The target is DNA topoisomerase IV, possibly just one domain of it.

Target sequence: MKKILIALFLLLSLNFYSQELTCEDFKIGTFLIKIDTEKEPYRITRYENYQVEFVKKNDNENIEFTNSVEWIDDCTYRLKYDEKKMSLNAFQKSINENNGVLVKMRKIKGKYLYFDSFIPVDGKIIKVSGKICKS

Starting nanobody, numbered sequentially along its chain: QVQLAETGGGLVQPGGARTLSCAASESIERLVAMGWYRQAPGKPRELVAEISWTGRTFYGDSLKGRFTISRDNAANTVNLQMNNLAPEDTALYYCNALRIAFLYLRDYWGQGTQVTVSS

Modelled complex:
């Protein structure tokens, strides 16, 4: 009796523990992204090899763009602007020419995945951090 | 959010000089570019000068040679030295900064400082 109850409690504890999200849970779906330095989050829809982003810049202007997604490992991916689906400005062209933006999923805490991104600008790498959750 | 505060405006005589300063609420080393724009009454806002975080400068077509932009990382400011001022330089001068917001650029603007060159 006591050993069965202890084993059941341990199994229930493992179930609670195993309900933690992993990087896999953030690969495909619709998400809200919050950049640490920005006030407002925005929505993305990610597919296996591309994502569509919808950024509200102000009440009268929205930006939609598409990035290709290349998975390097379970928690690391590279983003490039999809030149087949959009016309690129000079900033976007420079990003693509310098091998895109590397994104590393650093930590999952509750429903949030915290990430760092590494962006090539003028011969240096700029780190921009944020968090993602399912929307 | 980056907050930008301009100083150094005011009244100046023709042929005079003036230095505008822009202080940022965070380290200017984290901003990919900062610059100055101006707007005279009834005219569109125009670029005066821009400096990248690597120190590269760019000037508006008609202003090169009289104006110099520089960064002061210790004071956390971007400065515009204006020389040989003329009445046509009268305008509201705005500080601007660019930050990479992941996959897009975000602009930030100051409130502006008035420079008036007496005629």

All structures and binding outcomes here are computed predictions, and none has been measured.

Problem. In the binder's CDR3, L98 makes no steady contact, I100 touches target F91, I119, V121 and I126, and F102 lies against target I35, L79, V103, F115 and S117. Could you tell me whether L98K+I100V+F102H improves predicted affinity?

Solution. Yes, predicted affinity improves, and this design becomes the parent sequence. H102 hydrogen-bonds to target Y42 and S117, V100 gives up only V121, and K98 stays free. Histidine may satisfy polar groups that phenylalanine cannot, though the mutations share the credit.

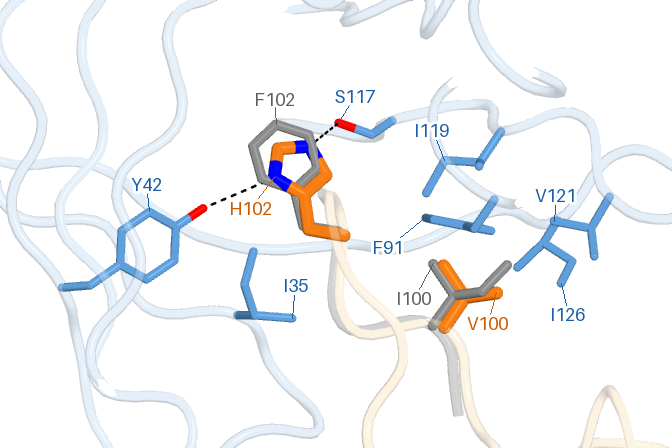
F102H and I100V near target Y42, S117 and I119, with old side chains gray, new ones orange and target residues blue. Each close-up shows one of several predicted models, with close polar atoms joined by dashes; some don't hold up in repeat predictions, and the text doesn't count them.

Problem. Binder S52, in CDR2, hydrogen-bonds to target D122, A101 touches target E38, and L103 nestles among target E53, F65, L79, Y81 and V101. After S52R+A101Y+L103I, is the binder expected to bind more or less avidly?

Solution. Less avidly, the prediction suggests, so the parent sequence stays. Binder R52 gains a salt bridge to target D122, but binder R56 loses its own. Y101 adds contacts, while I103 trades target F65 for N67. Isoleucine's earlier branching may fit this pocket poorly.

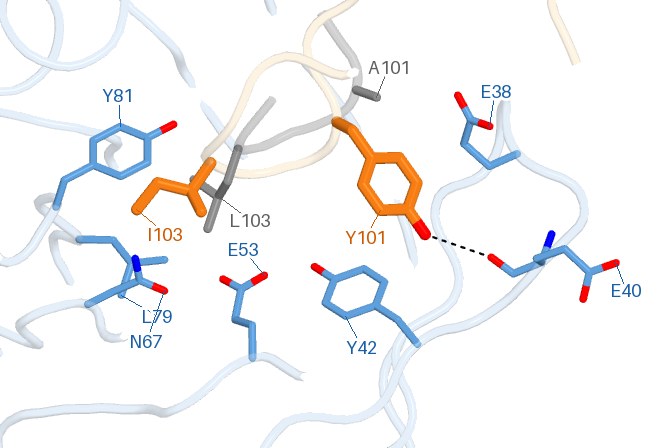
L103I and A101Y near target E38, Y42, L79 and Y81.

Problem. Binder V100 and L105 both touch target F91, and H102 hydrogen-bonds to target Y42 and S117. Is V100I+H102F+L105P a predicted gain-of-affinity combination?

Solution. No, it greatly reduces predicted affinity and is dropped. F102 regains hydrophobic contacts but cannot make histidine's hydrogen bonds. P105 still touches target F91, yet proline may constrain the loop, and neighboring binder R106 loses its salt bridge to target E38.

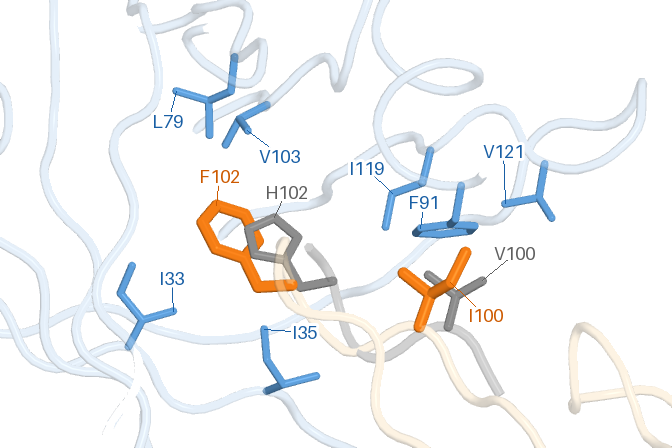
H102F and V100I near target I35, L79, F91 and I119.

Problem. Binder V32, in CDR1, touches target V121, and S52 hydrogen-bonds to target D122. Y104 hydrogen-bonds to target E38 beside V55 and F65, and L105 meets target F91. Tighter or looser predicted binding after V32S+S52T+Y104F+L105V?

Solution. Tighter, as modelled, giving a new parent sequence. F104 rests on target E38, Y42, V55 and F65, so the hydroxyl seems dispensable. T52 keeps the hydrogen bond and adds packing against target D122, which may help. V105 retains target F91, and S32 only grazes target I126.

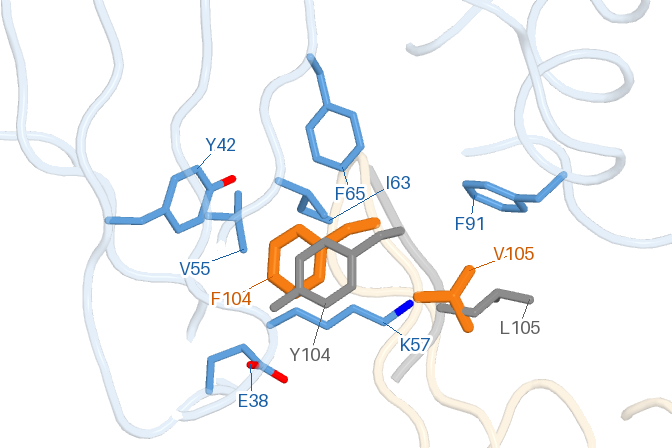
Y104F and L105V near target Y42, V55, F65 and F91.

Problem. Binder W53 touches target K124 and I126 and hydrogen-bonds to the V121 backbone. V100 and V105 meet target F91, and F104 covers target Y42, V55 and F65. Would you say whether W53H+V100L+F104S+V105M improves predicted affinity?

Solution. No, predicted affinity drops sharply, and the parent sequence stands. H53 loses the hydrogen bond, L100 and M105 keep target F91, and S104 hardly reaches the surface. Removing the ring at 104 probably leaves a hydrophobic patch uncovered.

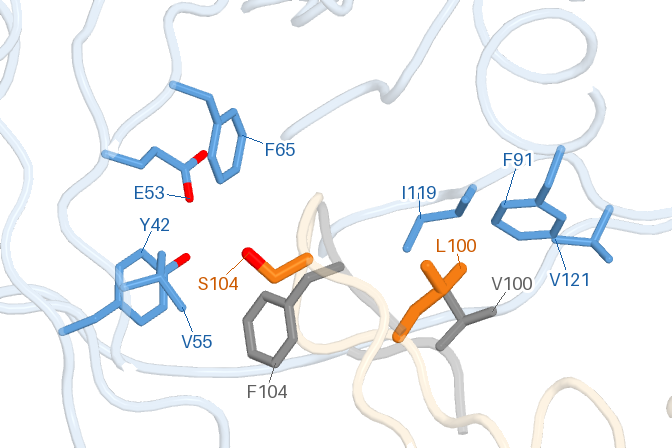
V100L and F104S near target V55, F65, F91 and I119.

Problem. Binder S32 grazes target I126, T52 hydrogen-bonds to target D122, and A101 touches target E38. R106 pairs with E38 and hydrogen-bonds to the target backbone at K56 and K57. Does S32W+T52S+A101S+R106F make modelled binding more or less avid?

Solution. Less avid, by the prediction, so it is set aside. W32 and S101 gain hydrogen bonds to target D122 and E38 respectively, but S52 disengages and F106 merely touches E38. Losing arginine's charge and backbone bonds may outweigh the gains.

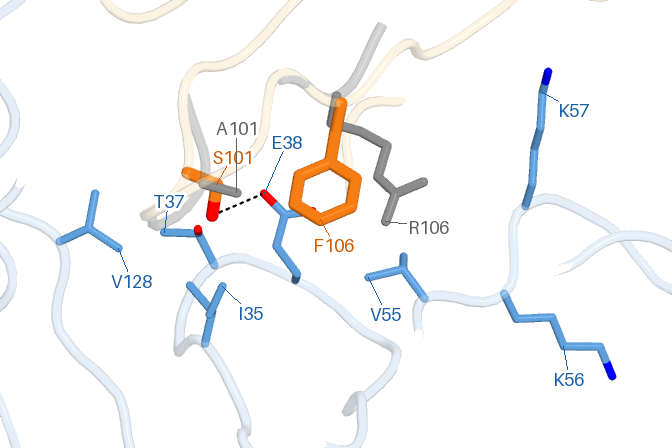
A101S and R106F near target E38, K56 and K57.

Problem. Binder V100 touches target F91, I119 and V121, L103 sits against target L79, Y81 and V101, and F104 covers target E38, Y42, V55 and F65. Is V100I+L103K+F104I predicted to gain affinity?

Solution. No, computed affinity falls steeply, and the parent sequence remains. I100 keeps the same partners, K103 adds a hydrogen bond to target N67, and I104 loses target E38. Putting a charge in a largely hydrophobic pocket is probably costly.

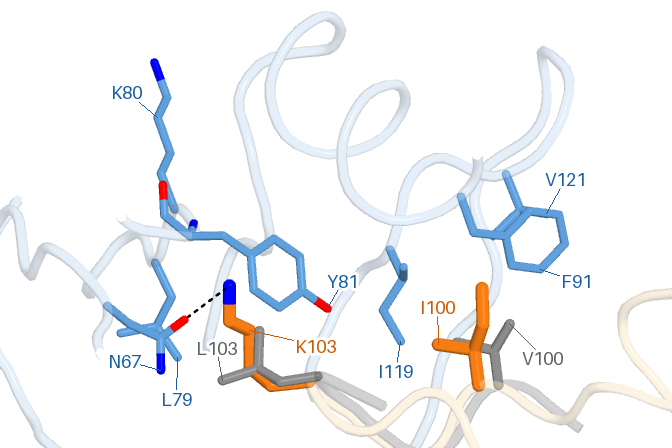
L103K and V100I near target N67, L79, Y81 and F91.

Problem. Binder L31 and F58 make no steady contact, while W53 touches target K124 and I126 and hydrogen-bonds to the V121 backbone. Tighter or looser in the prediction after L31F+W53S+F58K?

Solution. Tighter in the prediction, and this becomes the parent sequence. None of the new residues steadily touches the target, so contacts do not explain the gain. The tryptophan appears unnecessary.

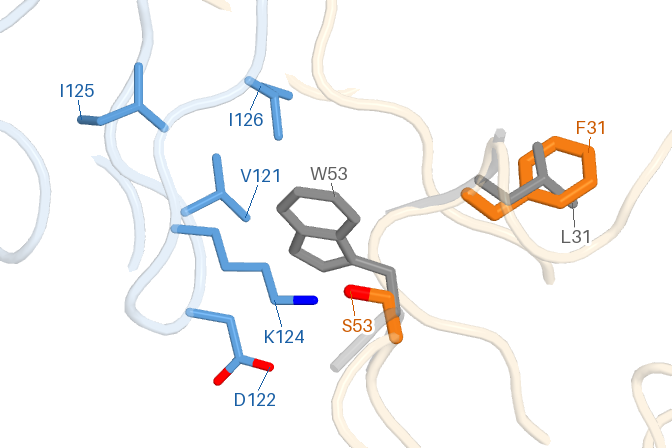
W53S and L31F, shown with target V121, K124 and I126.

Problem. Binder R56 and R106 form salt bridges with target D122 and E38 respectively, Y108 grazes E38, and L103 fills the pocket of target F65, L79, Y81 and V101. Can you tell me whether R56P+L103I+R106V+Y108A improves predicted affinity?

Solution. No, predicted affinity drops heavily, and the design is discarded. Both salt bridges go, A108 makes no contact, and I103 loses its packing on target F65, L79 and Y81. Binder T52 and T54 also release target D122, so several anchors seem to fail together.

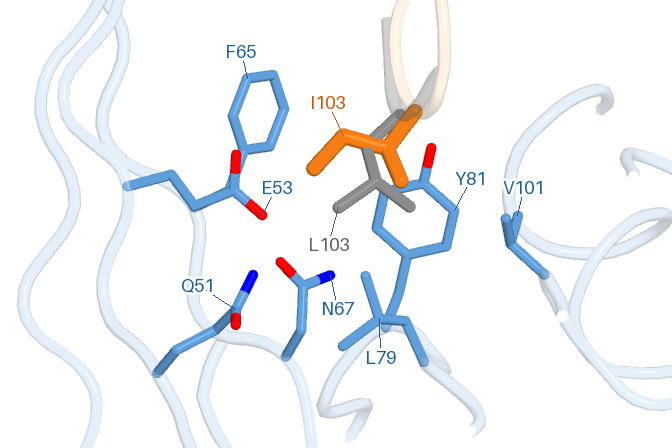
L103I near target F65, L79, Y81 and V101.

Problem. Binder V100 lies against target F91 and I119, L103 occupies its pocket with a backbone hydrogen bond to target Y81, and F104 covers target Y42 and V55. After V100M+L103S+F104M, is predicted binding more or less avid?

Solution. Far less avid, as computed, so the parent sequence is kept. The binder shifts: M100 moves to target Y81, S103 hydrogen-bonds to target Y42, and M104 only brushes Y42. Serine is probably too small and polar to anchor the loop.

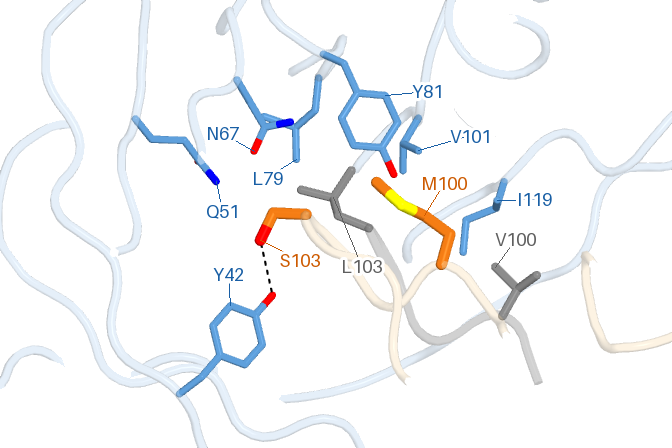
L103S and V100M near target Y42, L79, Y81 and I119.

Problem. Binder R56 pairs with target D122, R99 touches target T37, L103 fills the pocket by target L79, and F104 covers target Y42 and V55. Is R56K+R99T+L103Y+F104L a gain in predicted affinity?

Solution. No, it cuts predicted affinity severely and is not kept. The complex cannot be modelled reliably, so the new contacts are unknown. Tyrosine may crowd the pocket, but that is conjecture.

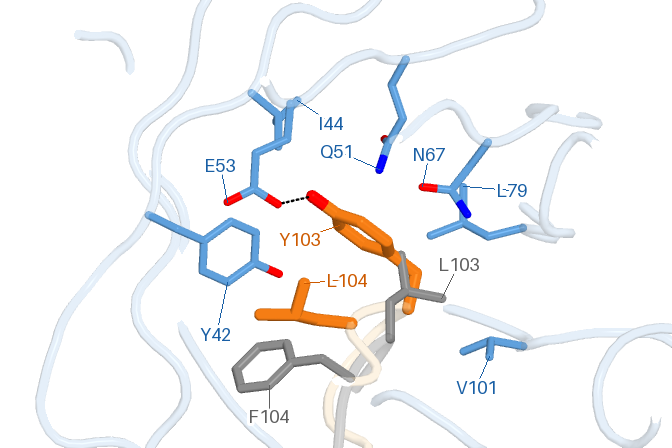
L103Y and F104L near target Y42, N67, L79 and V101.

Problem. Binder S53 is free, R99 touches target T37, F104 covers target E38, Y42 and V55, and R106 bonds to target E38 and the K57 backbone. Tighter or looser computed binding after S53T+R99L+F104L+R106T?

Solution. Much looser, as computed, leaving the parent sequence in place. T53 stays free, L99 makes only glancing contact, L104 loses target E38, and T106 disengages. Removing both arginines near this acidic residue probably hurts.

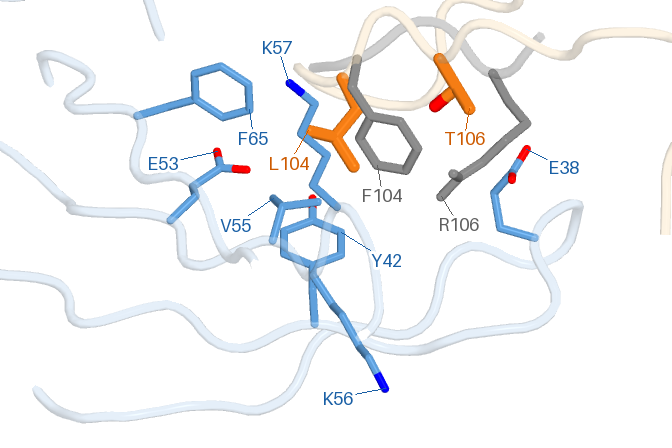
F104L and R106T near target E38, Y42, V55 and K57.

Problem. Binder V100 touches target F91, I119, V121 and I126, L103 meets target F65, L79, Y81 and V101, and V105 touches F91. Please tell me whether V100M+L103I+V105I improves predicted affinity.

Solution. No, predicted affinity drops markedly despite the similar chemistry, and the design is dropped. The binder shifts, with M100 touching only target I95 and I119, I103 trading target F65 for N67, and I105 keeping target F91. Shape seems to matter as well as hydrophobicity.

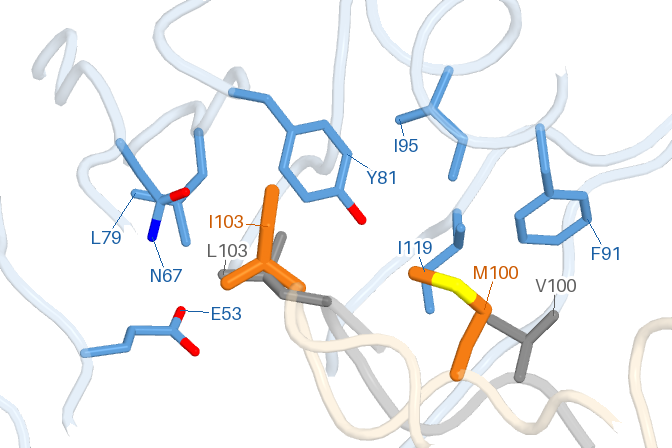
L103I and V100M near target L79, Y81, I95 and I119.

Problem. Binder T52 and T54 hydrogen-bond to target D122, and R106 pairs with target E38. After T52I+T54H+R106D, should we expect more or less avid binding?

Solution. Far less avid, the model suggests, so the parent sequence stays. No dependable binding arrangement emerges. Aspartate would plausibly repel target E38, and isoleucine cannot replace threonine's hydroxyl.

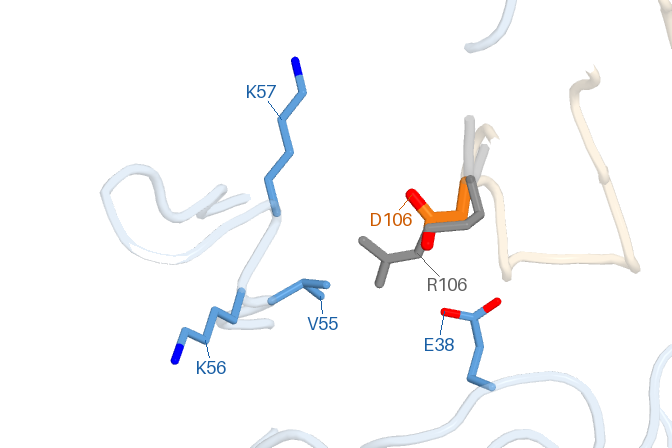
R106D, laid onto the earlier design's pose, near target E38 and K57.

Problem. Binder R56 and R106 pair with target D122 and E38 respectively, and R99 touches target T37. Is R56K+R99W+R106K expected to gain affinity?

Solution. No, predicted affinity is greatly reduced, and it is not carried forward. The binder's placement is too uncertain to assign contacts. Lysine keeps the charge but may lack arginine's reach and hydrogen bonding, although the bulky W99 could also be responsible.

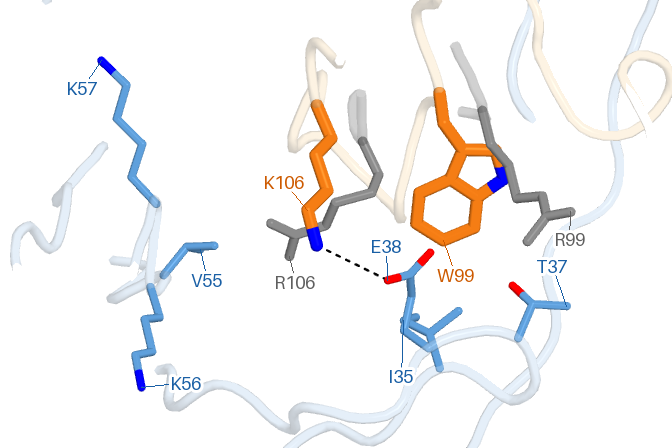
R106K and R99W near target T37, E38 and K57.

Problem. Binder A101 touches target E38, L103 fills the pocket of target F65, L79, Y81 and V101, and F104 covers target E38, Y42 and V55. Tighter or looser modelled binding after A101I+L103F+F104Y?

Solution. Much looser, as modelled, and the parent sequence holds. I101 still touches target E38, F103 trades target F65 for E53 and N67, and Y104 touches only F65. Tyrosine worked at 104 earlier, so the added bulk at 101 and 103 is the likelier cause.

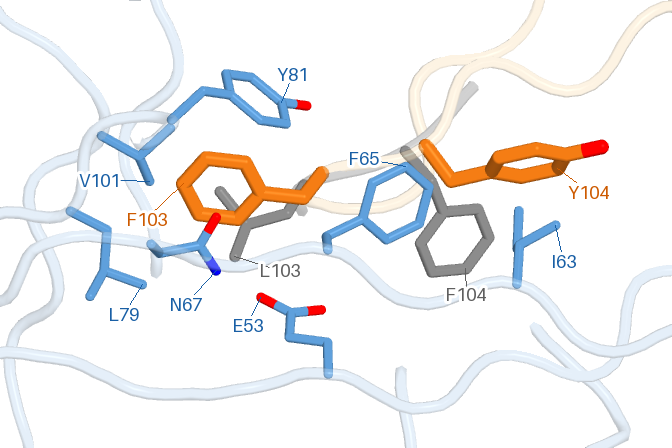
L103F and F104Y near target E53, F65, L79 and Y81.

The best design combines L98K+I100V+F102H, V32S+S52T+Y104F+L105V and L31F+W53S+F58K. It is predicted to bind far better than the starting nanobody, with a confidently modelled interface.

Final sequence: QVQLAETGGGLVQPGGARTLSCAASESIERFSAMGWYRQAPGKPRELVAEITSTGRTKYGDSLKGRFTISRDNAANTVNLQMNNLAPEDTALYYCNAKRVAHLFVRDYWGQGTQVTVSS

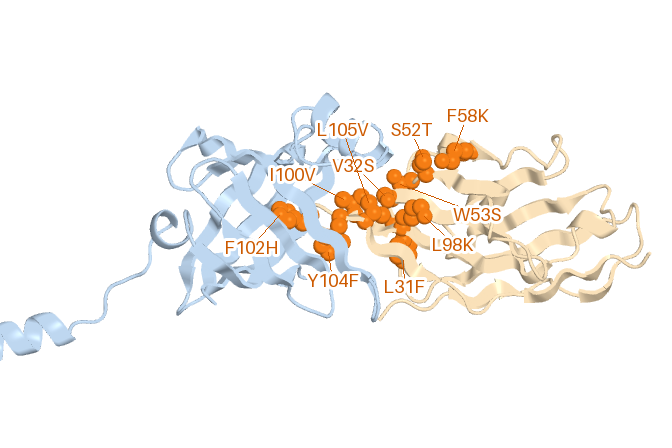
The final complex, with the target pale blue, the binder pale orange and side chains that differ from the start as orange spheres.

Mutations always came in groups, so preferences at single positions are inferences. The predictions favor a closely fitted CDR3: compact valines at binder 100 and 105 against target F91, small A101 beside target E38, H102 hydrogen-bonding to target S117, L103 in the pocket of target F65, L79, Y81 and V101, and F104 over target Y42 and V55. Around this core they favor binder R106 paired with target E38, R99 against target T37, and T52, T54 and R56 gathered on target D122.

They disfavor designs that replace binder L103, even with isoleucine, enlarge V100, remove the ring at 104 or exchange those arginines, even for lysine. Extra contacts alone do not ensure better predicted binding.